# An antibody Fv against a DUF6566 domain-containing protein

The target was a DUF6566 domain-containing protein, or possibly one domain of it: MQNQQEAQVRDPYRGHEIRVWARRNDSGAWRDEVQVYVGGERIELVVPAADGPDWMTENEALLAGVERGRYMVDKRIDDD

The starting Fv, with each chain numbered sequentially: VH: QVQLVESGGGVVQPGRSLRLSCAASGFTVRYYDMHWVRQAPGKGLEWVAVMRYDGGSTDYVDSVKGRFTISRDNSKNTLYLQMNRLRAEDTAVYYCARALSIPLVNTGEYLGAFFIVWGQGTTVTVSS VL: DIQMTQSPSSLSASVGDRVTITCRASQGISNGLGWYQQKPGKAPKRLIYAASNLQSGVPSRFSGSGSGTEFTLTISSVQPEDFVTYYCLQDYSSPWTFGGGTKVEIK

The predicted pose of the binder on its target:
């Protein structure tokens, strides 16, 4: 589902902005959606498949998304 | 994946110093609120110190102010606790723990991720 | 500083009993209260955050309630692995303060 809704979290992190949405899937579990921005422009990062819990709250999904986004930014910077 | 490992504990006489280390992996310590929490033998948990993400501001429980200093080395992704003028009452298992507080855009309320990630602890014994 | 008064300090229960543990804050902390479980020799594990939200992976027999100054952890049907120690933590403001702990013992 494409959603133009404003991100629920905007996490400024190491010169990036990590934007996170919590999405409910067909099984009723919450999942994070993460996008990463630099200077207002979205960048593409390869995100490993998430081993999400079967049943998370919306807030846990948002926090998981922040953690995944921060991890990917760290990999981008540190592996550079 | 995400892990904290404390080290540097030991047996020391009162008045001596120790430096504890907390090595982090799976995340960058610089960008989290990092805490020390201790537990005296047979006693409850006591928060000791924090180094906040927001530029490294620090705070301490009153009983250790002026004696303990929290710090970090970003190149080693490691948090430290320098403990000077140790007293018998400082005897405890010392844990490092990670916290994060992030505002929600729509409500301004904070997502709190206090103390989900802990190390296994390192033991400090201060005895004559 | 915010003082957390946790009660009881210990209790005895049989497997299957309903267990209730209470924390009282010396001033209002909204929902800034977490519940932690600690097994001997291990680091604490968060069970409940923001007073009433169940941490992912924690069994549904655990629940939290309360806001402001009075908070309760309930175990609806105590299991053998639950006979350990529990702490509340106010995570509302520094200095962060734990309750004194509640040891749940097998009767």
């Amino acid at each position: 589902m494409q959603n133009q809704q404003e991100a629920q979290v905007r996490d400024p992190y190491r010169g990036h902005e990590i934007r996170v949405w919590a999405r409910r899937n067909d099984s009723g579990a919450w999942r994070d959606e993460v996008q990463v921005y630099v200077g207002g422009e979205r960048i593409e990062l390869v995100v490993p498949a998430a081993d999400g819990p079967d049943w998370m709250t919306e807030n846990e999904a948002l926090l998981a998304g922040v953690e995944r986004g921060r991890y990917m930014v760290d990999k981008r910077i540190d592996d550079d | 994946q995400v892990q904290l490992v404390e080290s540097g504990g030991g047996v020391v006489q009162p008045g001596r110093s120790l430096r504890l280390s907390c090595a982090a992996s799976g995340f960058t310590v610089r960008y989290y609120d990092m805490h020390w929490v201790r537990q005296a033998p047979g006693k409850g948990l006591e928060w000791v110190a924090v180094m906040r993400y927001d530029g490294g501001s620090t705070d301490y429980v009153d009983s250790v102010k002026g004696r303990f200093t929290i710090s970090r080395d970003n190149s080693k992704n490691t948090l430290y606790l320098q403990m000077n003028r140790l007293r018998a009452e400082d005897t405890a298992v010392y844990y490092c723990a990670r916290a994060l507080s992030i505002p929600l855009v729509n409500t301004g309320e904070y997502l709190g991720a206090f103390f989900i990630v802990w190390g296994q602890g390192t033991t400090v014994t201060v005895s004559s | 500083d915010i003082q957390m008064t946790q009660s009881p300090s210990s209790l005895s229960a049989s497997v299957g009993d309903r267990v209730t543990i209470t924390c009282r804050a010396s001033q209002g902390i909204s929902n800034g209260l977490g519940w932690y479980q600690q097994k001997p020799g291990k680091a604490p594990k968060r069970l409940i955050y923001a007073a009433s939200n169940l941490q992912s992976g924690v069994p549904s027999r655990f629940s939290g309630s309360g806001s402001g100054t009075e908070f309760t952890l309930t175990i609806s049907s105590v299991q053998p692995e639950d006979f350990v120690t529990y702490y509340c933590l106010q995570d509302y403001s520094s200095p962060w303060t734990f309750g004194g702990g509640t040891k749940v013992e097998i009767k």

All structures and binding effects described here came from computational prediction, not laboratory measurement.

## CDR-H3 and CDR-H1

The first variant, heavy-chain L111W, was predicted to bind far more loosely than its parent sequence, the starting design. L111 had rested against target helix residues N59 and L62, but with tryptophan the model could not place the antibody reliably. The indole may have been too bulky for that spot.

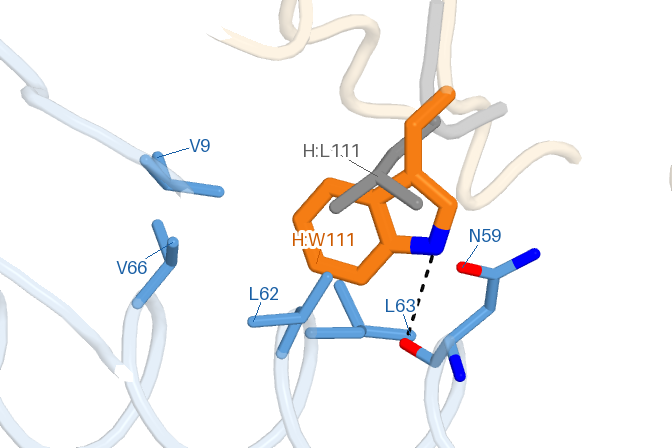
Heavy-chain L111W near target N59, L62 and L63, with the old side chain gray, the new one orange and target residues blue. These views use one predicted model apiece and draw its polar contacts as dashes; some don't hold up in repeat predictions, and the text doesn't count them.

Between the parent sequence and heavy-chain F27N with T28L, neither was the better predicted binder, so the parent stayed. N27 hydrogen-bonded to target E67, where F27 had made no lasting contact, while L28 lost threonine's faint contacts. Heavy-chain R30 gained a salt bridge to target D74 but approached the like-charged R14. Heavy-chain Y31 left target R14, and light-chain Y49 and S56 left E60. Gains and losses apparently cancelled.

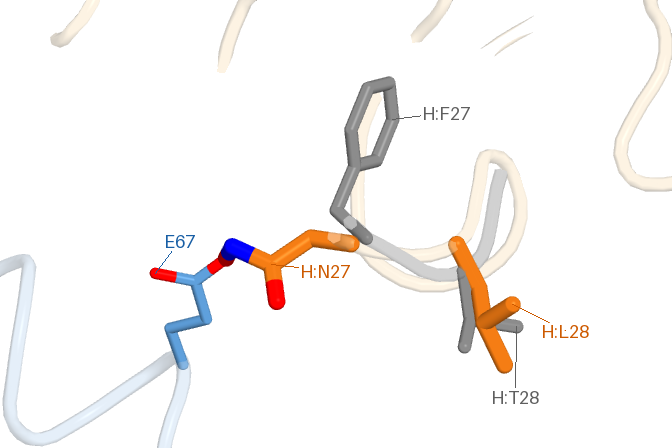
Heavy-chain F27N and T28L near target E67, with the old binder laid onto the new pose.

Heavy-chain V105L was expected to lose affinity and was dropped. Both residues formed a backbone-to-backbone hydrogen bond with target Q8 and lay along strand residues Q8, V9 and R10. Leucine lost the contact with target E6, however, and heavy-chain Y32 let go of target E67. Compact, beta-branched valine favors an extended backbone, which may suit pairing with a strand.

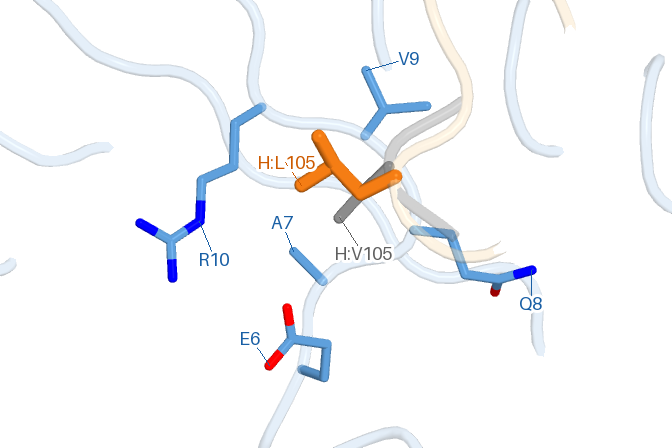
Heavy-chain V105L beside target residues E6 to R10.

According to the model, heavy-chain T28N with I116P likely left binding unchanged, and neither was kept. Position 28 traded glancing contacts with target Y13, R14 and D74 for one with E67, and position 116 engaged the target in neither form. Among other rearrangements, heavy-chain R30 gained a salt bridge to target D74 while heavy-chain R98 lost its own to E67, perhaps an even exchange.

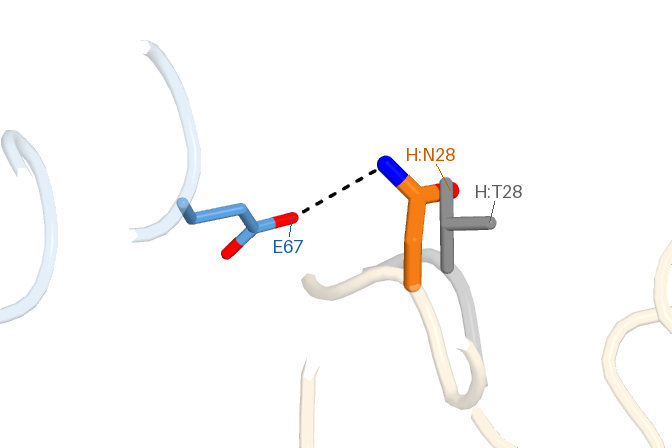
Heavy-chain T28N near target E67, with the old binder laid onto the new pose.

## The heavy-chain loops around the target's strand and helix

With heavy-chain Y53W and L104Q, the predicted interaction suffered, and the parent sequence stood. Y53 in CDR-H2 had hydrogen-bonded to the backbone of target P12, whereas tryptophan, lacking the hydroxyl, found no stable contact. Position 104 remained peripheral, brushing target N59 instead of V9, and heavy-chain Y32 no longer lay against target E67. Either mutation could have caused the decline.

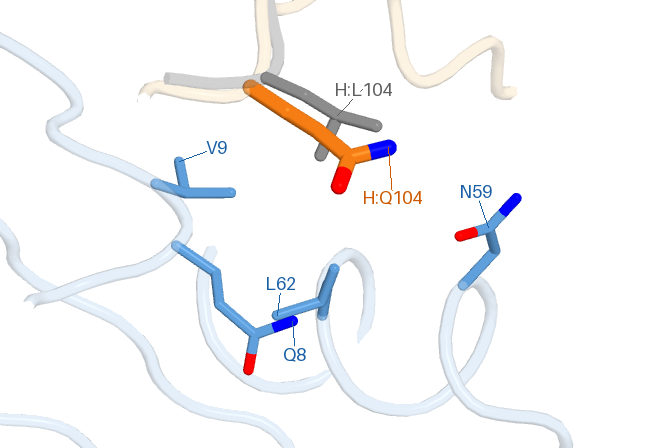
Heavy-chain L104Q near target Q8, V9, N59 and L62.

Heavy-chain Y32R likely bound much more loosely than the parent sequence and was discarded. The tyrosine had leaned on target E67 and hydrogen-bonded to it, while the arginine variant yielded no dependable complex. Arginine might seem a natural partner for glutamate, but target R70 sits one helical turn away. Repulsion from it, loss of the aromatic ring, or both could have been responsible.

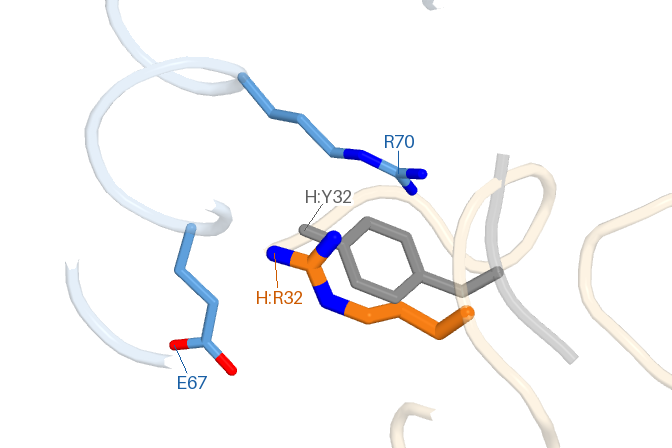
Heavy-chain Y32R near target E67 and R70.

Of heavy-chain T28P and the parent sequence, the variant was the better predicted binder, and it became the new parent. Threonine had only grazed target Y13, R14 and D74, whereas proline settled against R14. The pose shifted, and heavy-chain Y32 and R98 lost their hydrogen bond and salt bridge to target E67, so those bonds were evidently dispensable. Proline may have stiffened CDR-H1 in a useful shape.

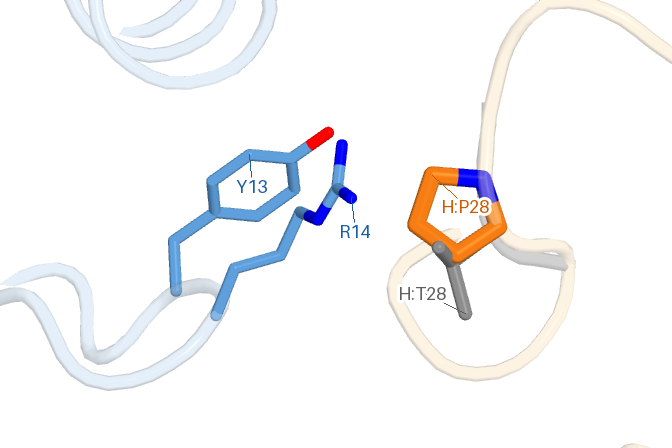
Heavy-chain T28P near target Y13 and R14, with the old binder laid onto the new pose.

## The light chain and neighboring heavy-chain loops

Light-chain N53D was expected to keep the affinity of the parent sequence and was not adopted. In CDR-L2, asparagine had hydrogen-bonded to target E60. Aspartate, which cannot donate that bond and shares glutamate's charge, only skimmed target T57 and N59. Heavy-chain A113 also lost touch with target L63. The contacts did not explain why these losses went unpenalized.

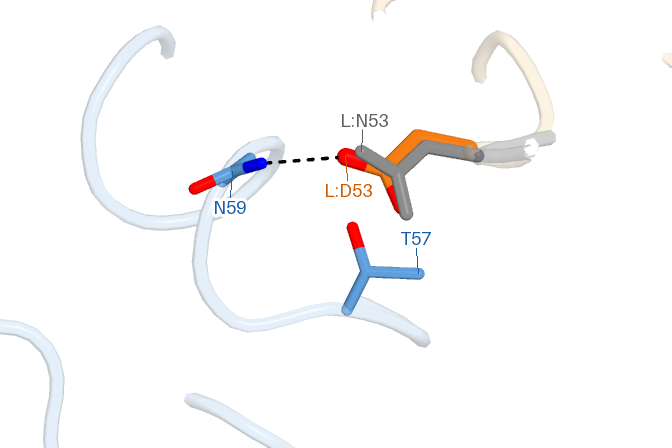
Light-chain N53D near target T57 and N59, with the old binder laid onto the new pose.

From what the model said, heavy-chain I102L with light-chain Y49T likely enhanced binding, and both were carried forward. In CDR-H3, position 102 kept its hold on target V66 and exchanged V9 for D11. The smaller framework threonine still met target E60, now joined by light-chain N53, while heavy-chain P28 slipped off target R14. The new shapes may have seated the helix better, though neither mutation was tested alone.

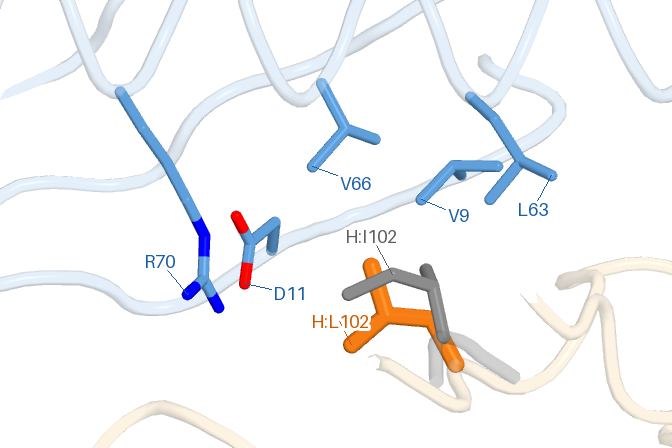
Heavy-chain I102L among target V9, D11, L63, V66 and R70.

The predicted interaction benefited from heavy-chain Y53K with L111I, and this variant became the parent sequence. Y53 had by then only brushed target D11, P12 and R70, and lysine made no persistent contact. Isoleucine covered the same target N59, L62 and L63 as leucine, and heavy-chain Y32 came to rest on target R70. A subtly better fit on the helix was plausible, but the credit could not be divided.

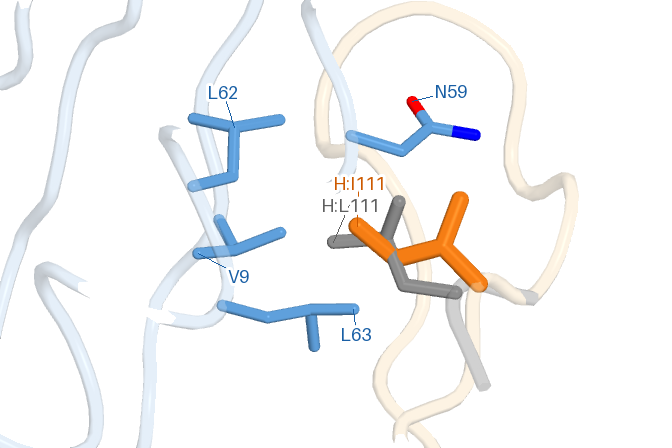
Heavy-chain L111I near target V9, N59, L62 and L63.

## Along the target helix

Heavy-chain Y32K with L100Q was predicted to bind far more loosely than the parent sequence and was set aside. Both original residues had lain against target R70, and without them the model found no convincing arrangement. Arginine offers a long stem and a flat face to aromatic and aliphatic neighbors. Replacing these with a like charge and a polar amide probably spoiled that environment.

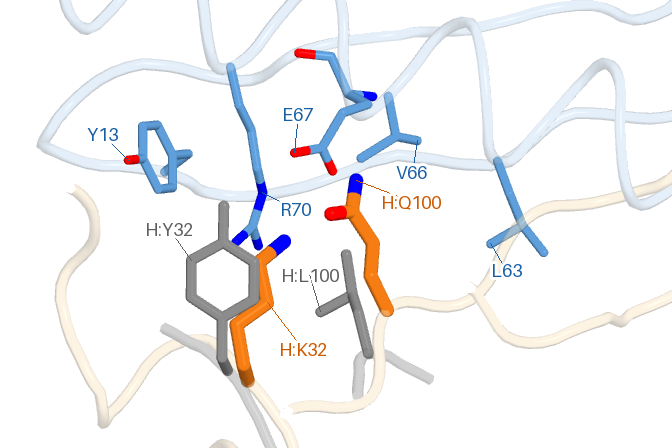
Heavy-chain Y32K and L100Q near target L63, E67 and R70, with the variant laid onto the earlier design's pose.

Against heavy-chain L104F with I111Y, the parent sequence was by far the better predicted binder and was retained. L104 had lightly touched target A7, Q8, V9 and L62, and I111 had covered N59, L62 and L63. With two aromatic rings, no trustworthy complex emerged. Crowding was a reasonable guess, echoing tryptophan at 111, but this pair could not assign the blame.

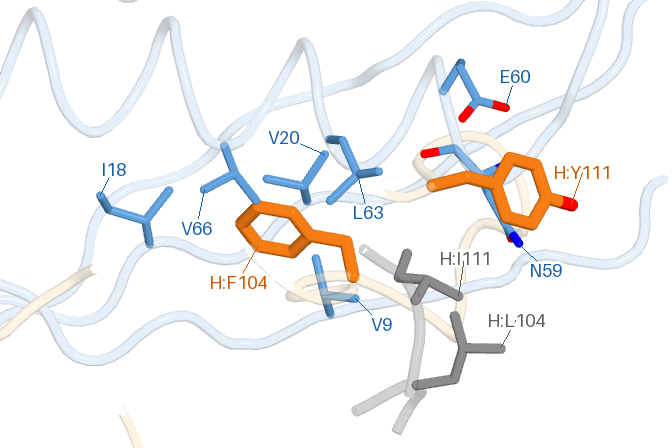
Heavy-chain L104F and I111Y near target V9, N59, L63 and V66, with the variant laid onto the earlier design's pose.

Heavy-chain L104F alone was expected to lose much of the affinity and was dropped. Leucine's light contacts with the target strand and L62 again gave way to an uncertain placement, so this mutation could have sufficed for the previous result. Sparse contacts did not mean freedom to change: leucine may have shaped CDR-H3 or occupied a space unsuited to a ring.

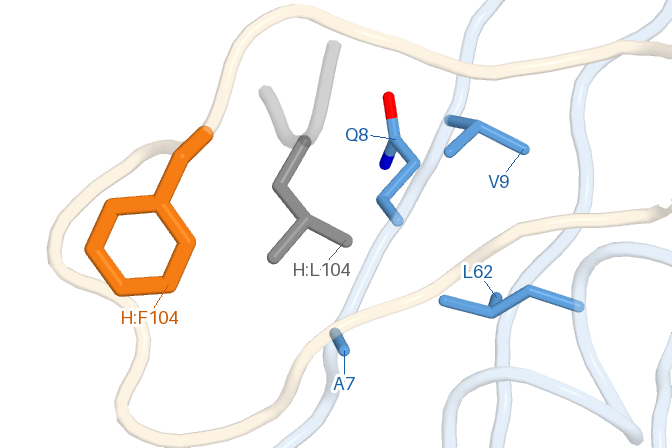
Heavy-chain L104F near target A7, Q8, V9 and L62, with the variant laid onto the earlier design's pose.

In the model's view, heavy-chain L102F with I111T likely diminished binding sharply, so neither was kept. Phenylalanine retained target V9 and V66, lost D11 and reached L62 and L63. Threonine gave up those same two leucines, holding only N59, and light-chain A50 lost target E60. The ring's wider reach apparently could not replace the fit of two aliphatic side chains.

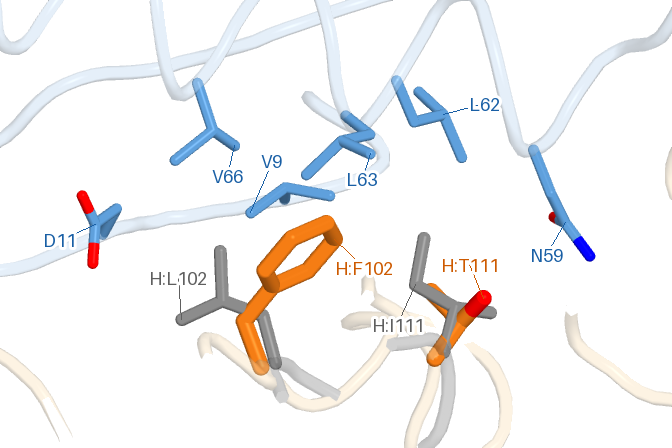
Heavy-chain L102F and I111T among target V9, D11, N59, L62, L63 and V66.

The modelled interaction suffered heavily with heavy-chain L100K, leaving the parent sequence in place. Leucine had nestled against target R70, while the lysine variant could not be docked with any certainty. Despite the nearby target E67, this position seemed to need a nonpolar side chain, consistent with the earlier pair containing glutamine. Charge repulsion from R70 may have added to the cost.

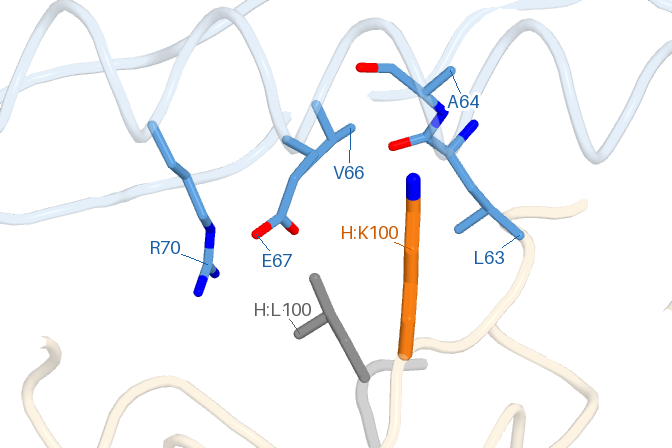
Heavy-chain L100K near target L63, V66, E67 and R70, with the variant laid onto the earlier design's pose.

Heavy-chain I111T with light-chain T49R likely bound much more loosely than the parent sequence and was not taken up. I111 had contacted target N59, L62 and L63, and T49 had contacted E60, but the variant had no well-defined binding mode. Any attraction between arginine and E60 was seemingly insufficient. Lost hydrophobic cover at 111 or arginine's length could each have mattered.

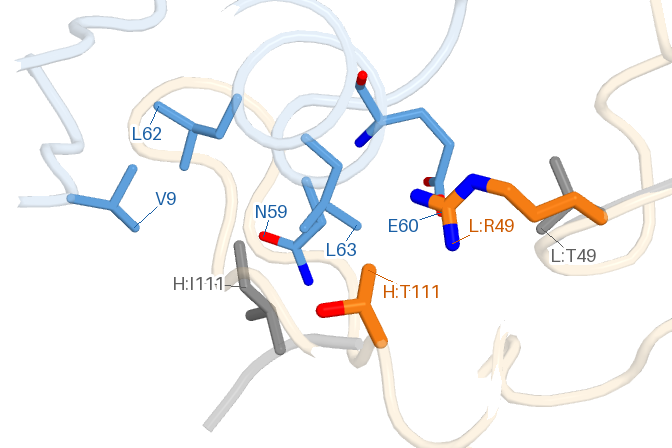
Heavy-chain I111T and light-chain T49R near target N59, E60, L62 and L63, with the variant laid onto the earlier design's pose.

## Around target Y13 and R14

Compared with heavy-chain Y31N plus R98L, the parent sequence was much the better predicted binder and stayed. Y31 had lain against target Y13 and R14, hydrogen-bonded to the R14 backbone, and bonded to R70 through its own backbone. R98 had merely grazed target E67. The variant's position was unresolved. Asparagine may have been too short, or R98, at the base of CDR-H3, may have supported that loop.

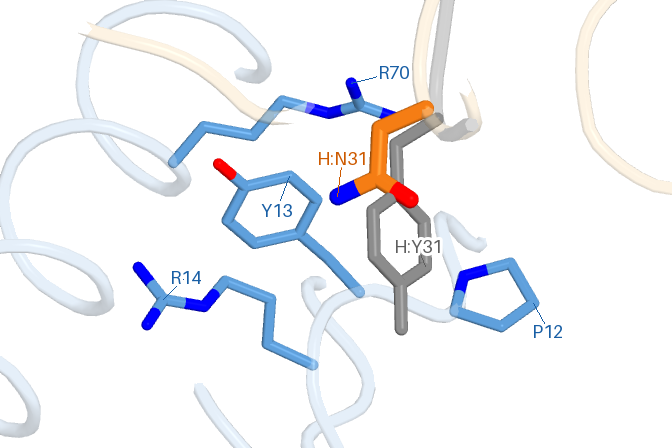
Heavy-chain Y31N near target P12, Y13, R14 and R70, with the variant laid onto the earlier design's pose.

Heavy-chain Y31Q was expected to match the affinity of the parent sequence, which was retained. Glutamine lost tyrosine's interactions with target R14 but preserved the Y13 contact and the backbone hydrogen bond to R70. The ring therefore looked dispensable, suggesting that the previous loss came from R98L or from asparagine specifically.

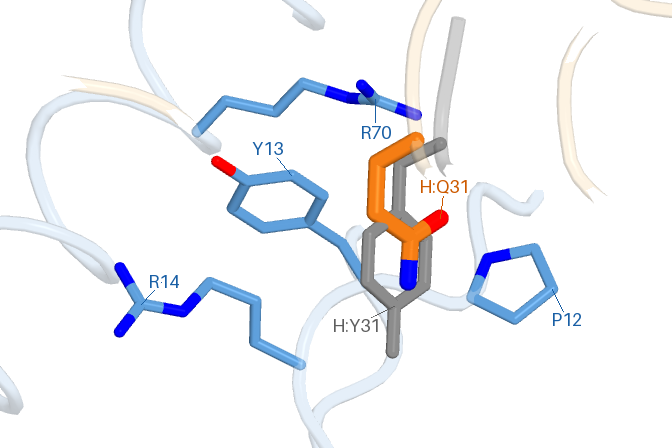
Heavy-chain Y31Q near target P12, Y13, R14 and R70.

## The whole interface

The best design carried heavy-chain T28P, Y53K, I102L and L111I with light-chain Y49T. It had a confidently modelled interface and was predicted to bind far better than the start.

Its sequence was: VH: QVQLVESGGGVVQPGRSLRLSCAASGFPVRYYDMHWVRQAPGKGLEWVAVMRKDGGSTDYVDSVKGRFTISRDNSKNTLYLQMNRLRAEDTAVYYCARALSLPLVNTGEYIGAFFIVWGQGTTVTVSS VL: DIQMTQSPSSLSASVGDRVTITCRASQGISNGLGWYQQKPGKAPKRLITAASNLQSGVPSRFSGSGSGTEFTLTISSVQPEDFVTYYCLQDYSSPWTFGGGTKVEIK

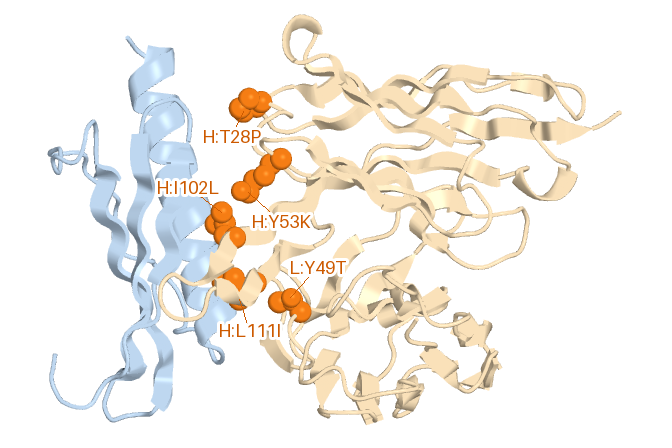
The final complex, with the target pale blue, the binder pale orange and side chains that differ from the start as orange spheres.

The predictions favored medium-sized aliphatic side chains in CDR-H3: heavy-chain L100 against target R70, L102 against V9, D11 and V66, and I111 against N59, L62 and L63, with small A113 alongside. Heavy-chain V105 suited backbone pairing with target Q8 better than leucine did, and L104 was best left alone despite its sparse contacts.

In CDR-H1, they favored heavy-chain proline at 28, finally resting on target Y13, and tyrosine at 32 against target R70. Position 31 accepted tyrosine or glutamine, both touching target Y13 and bonding to R70 through the backbone. On the light chain, small T49 and A50 met target E60, while N53 hydrogen-bonded to T57 but could be replaced by aspartate.

The predictions argued against positive charge at heavy-chain 32 or 100, and against aromatic rings at 104 or 111. Phenylalanine at 102 and threonine at 111 were also suspect, though seen only in combinations. Overall, the model preferred a close nonpolar fit along the target's helix and strand to added charges beside E60 or E67.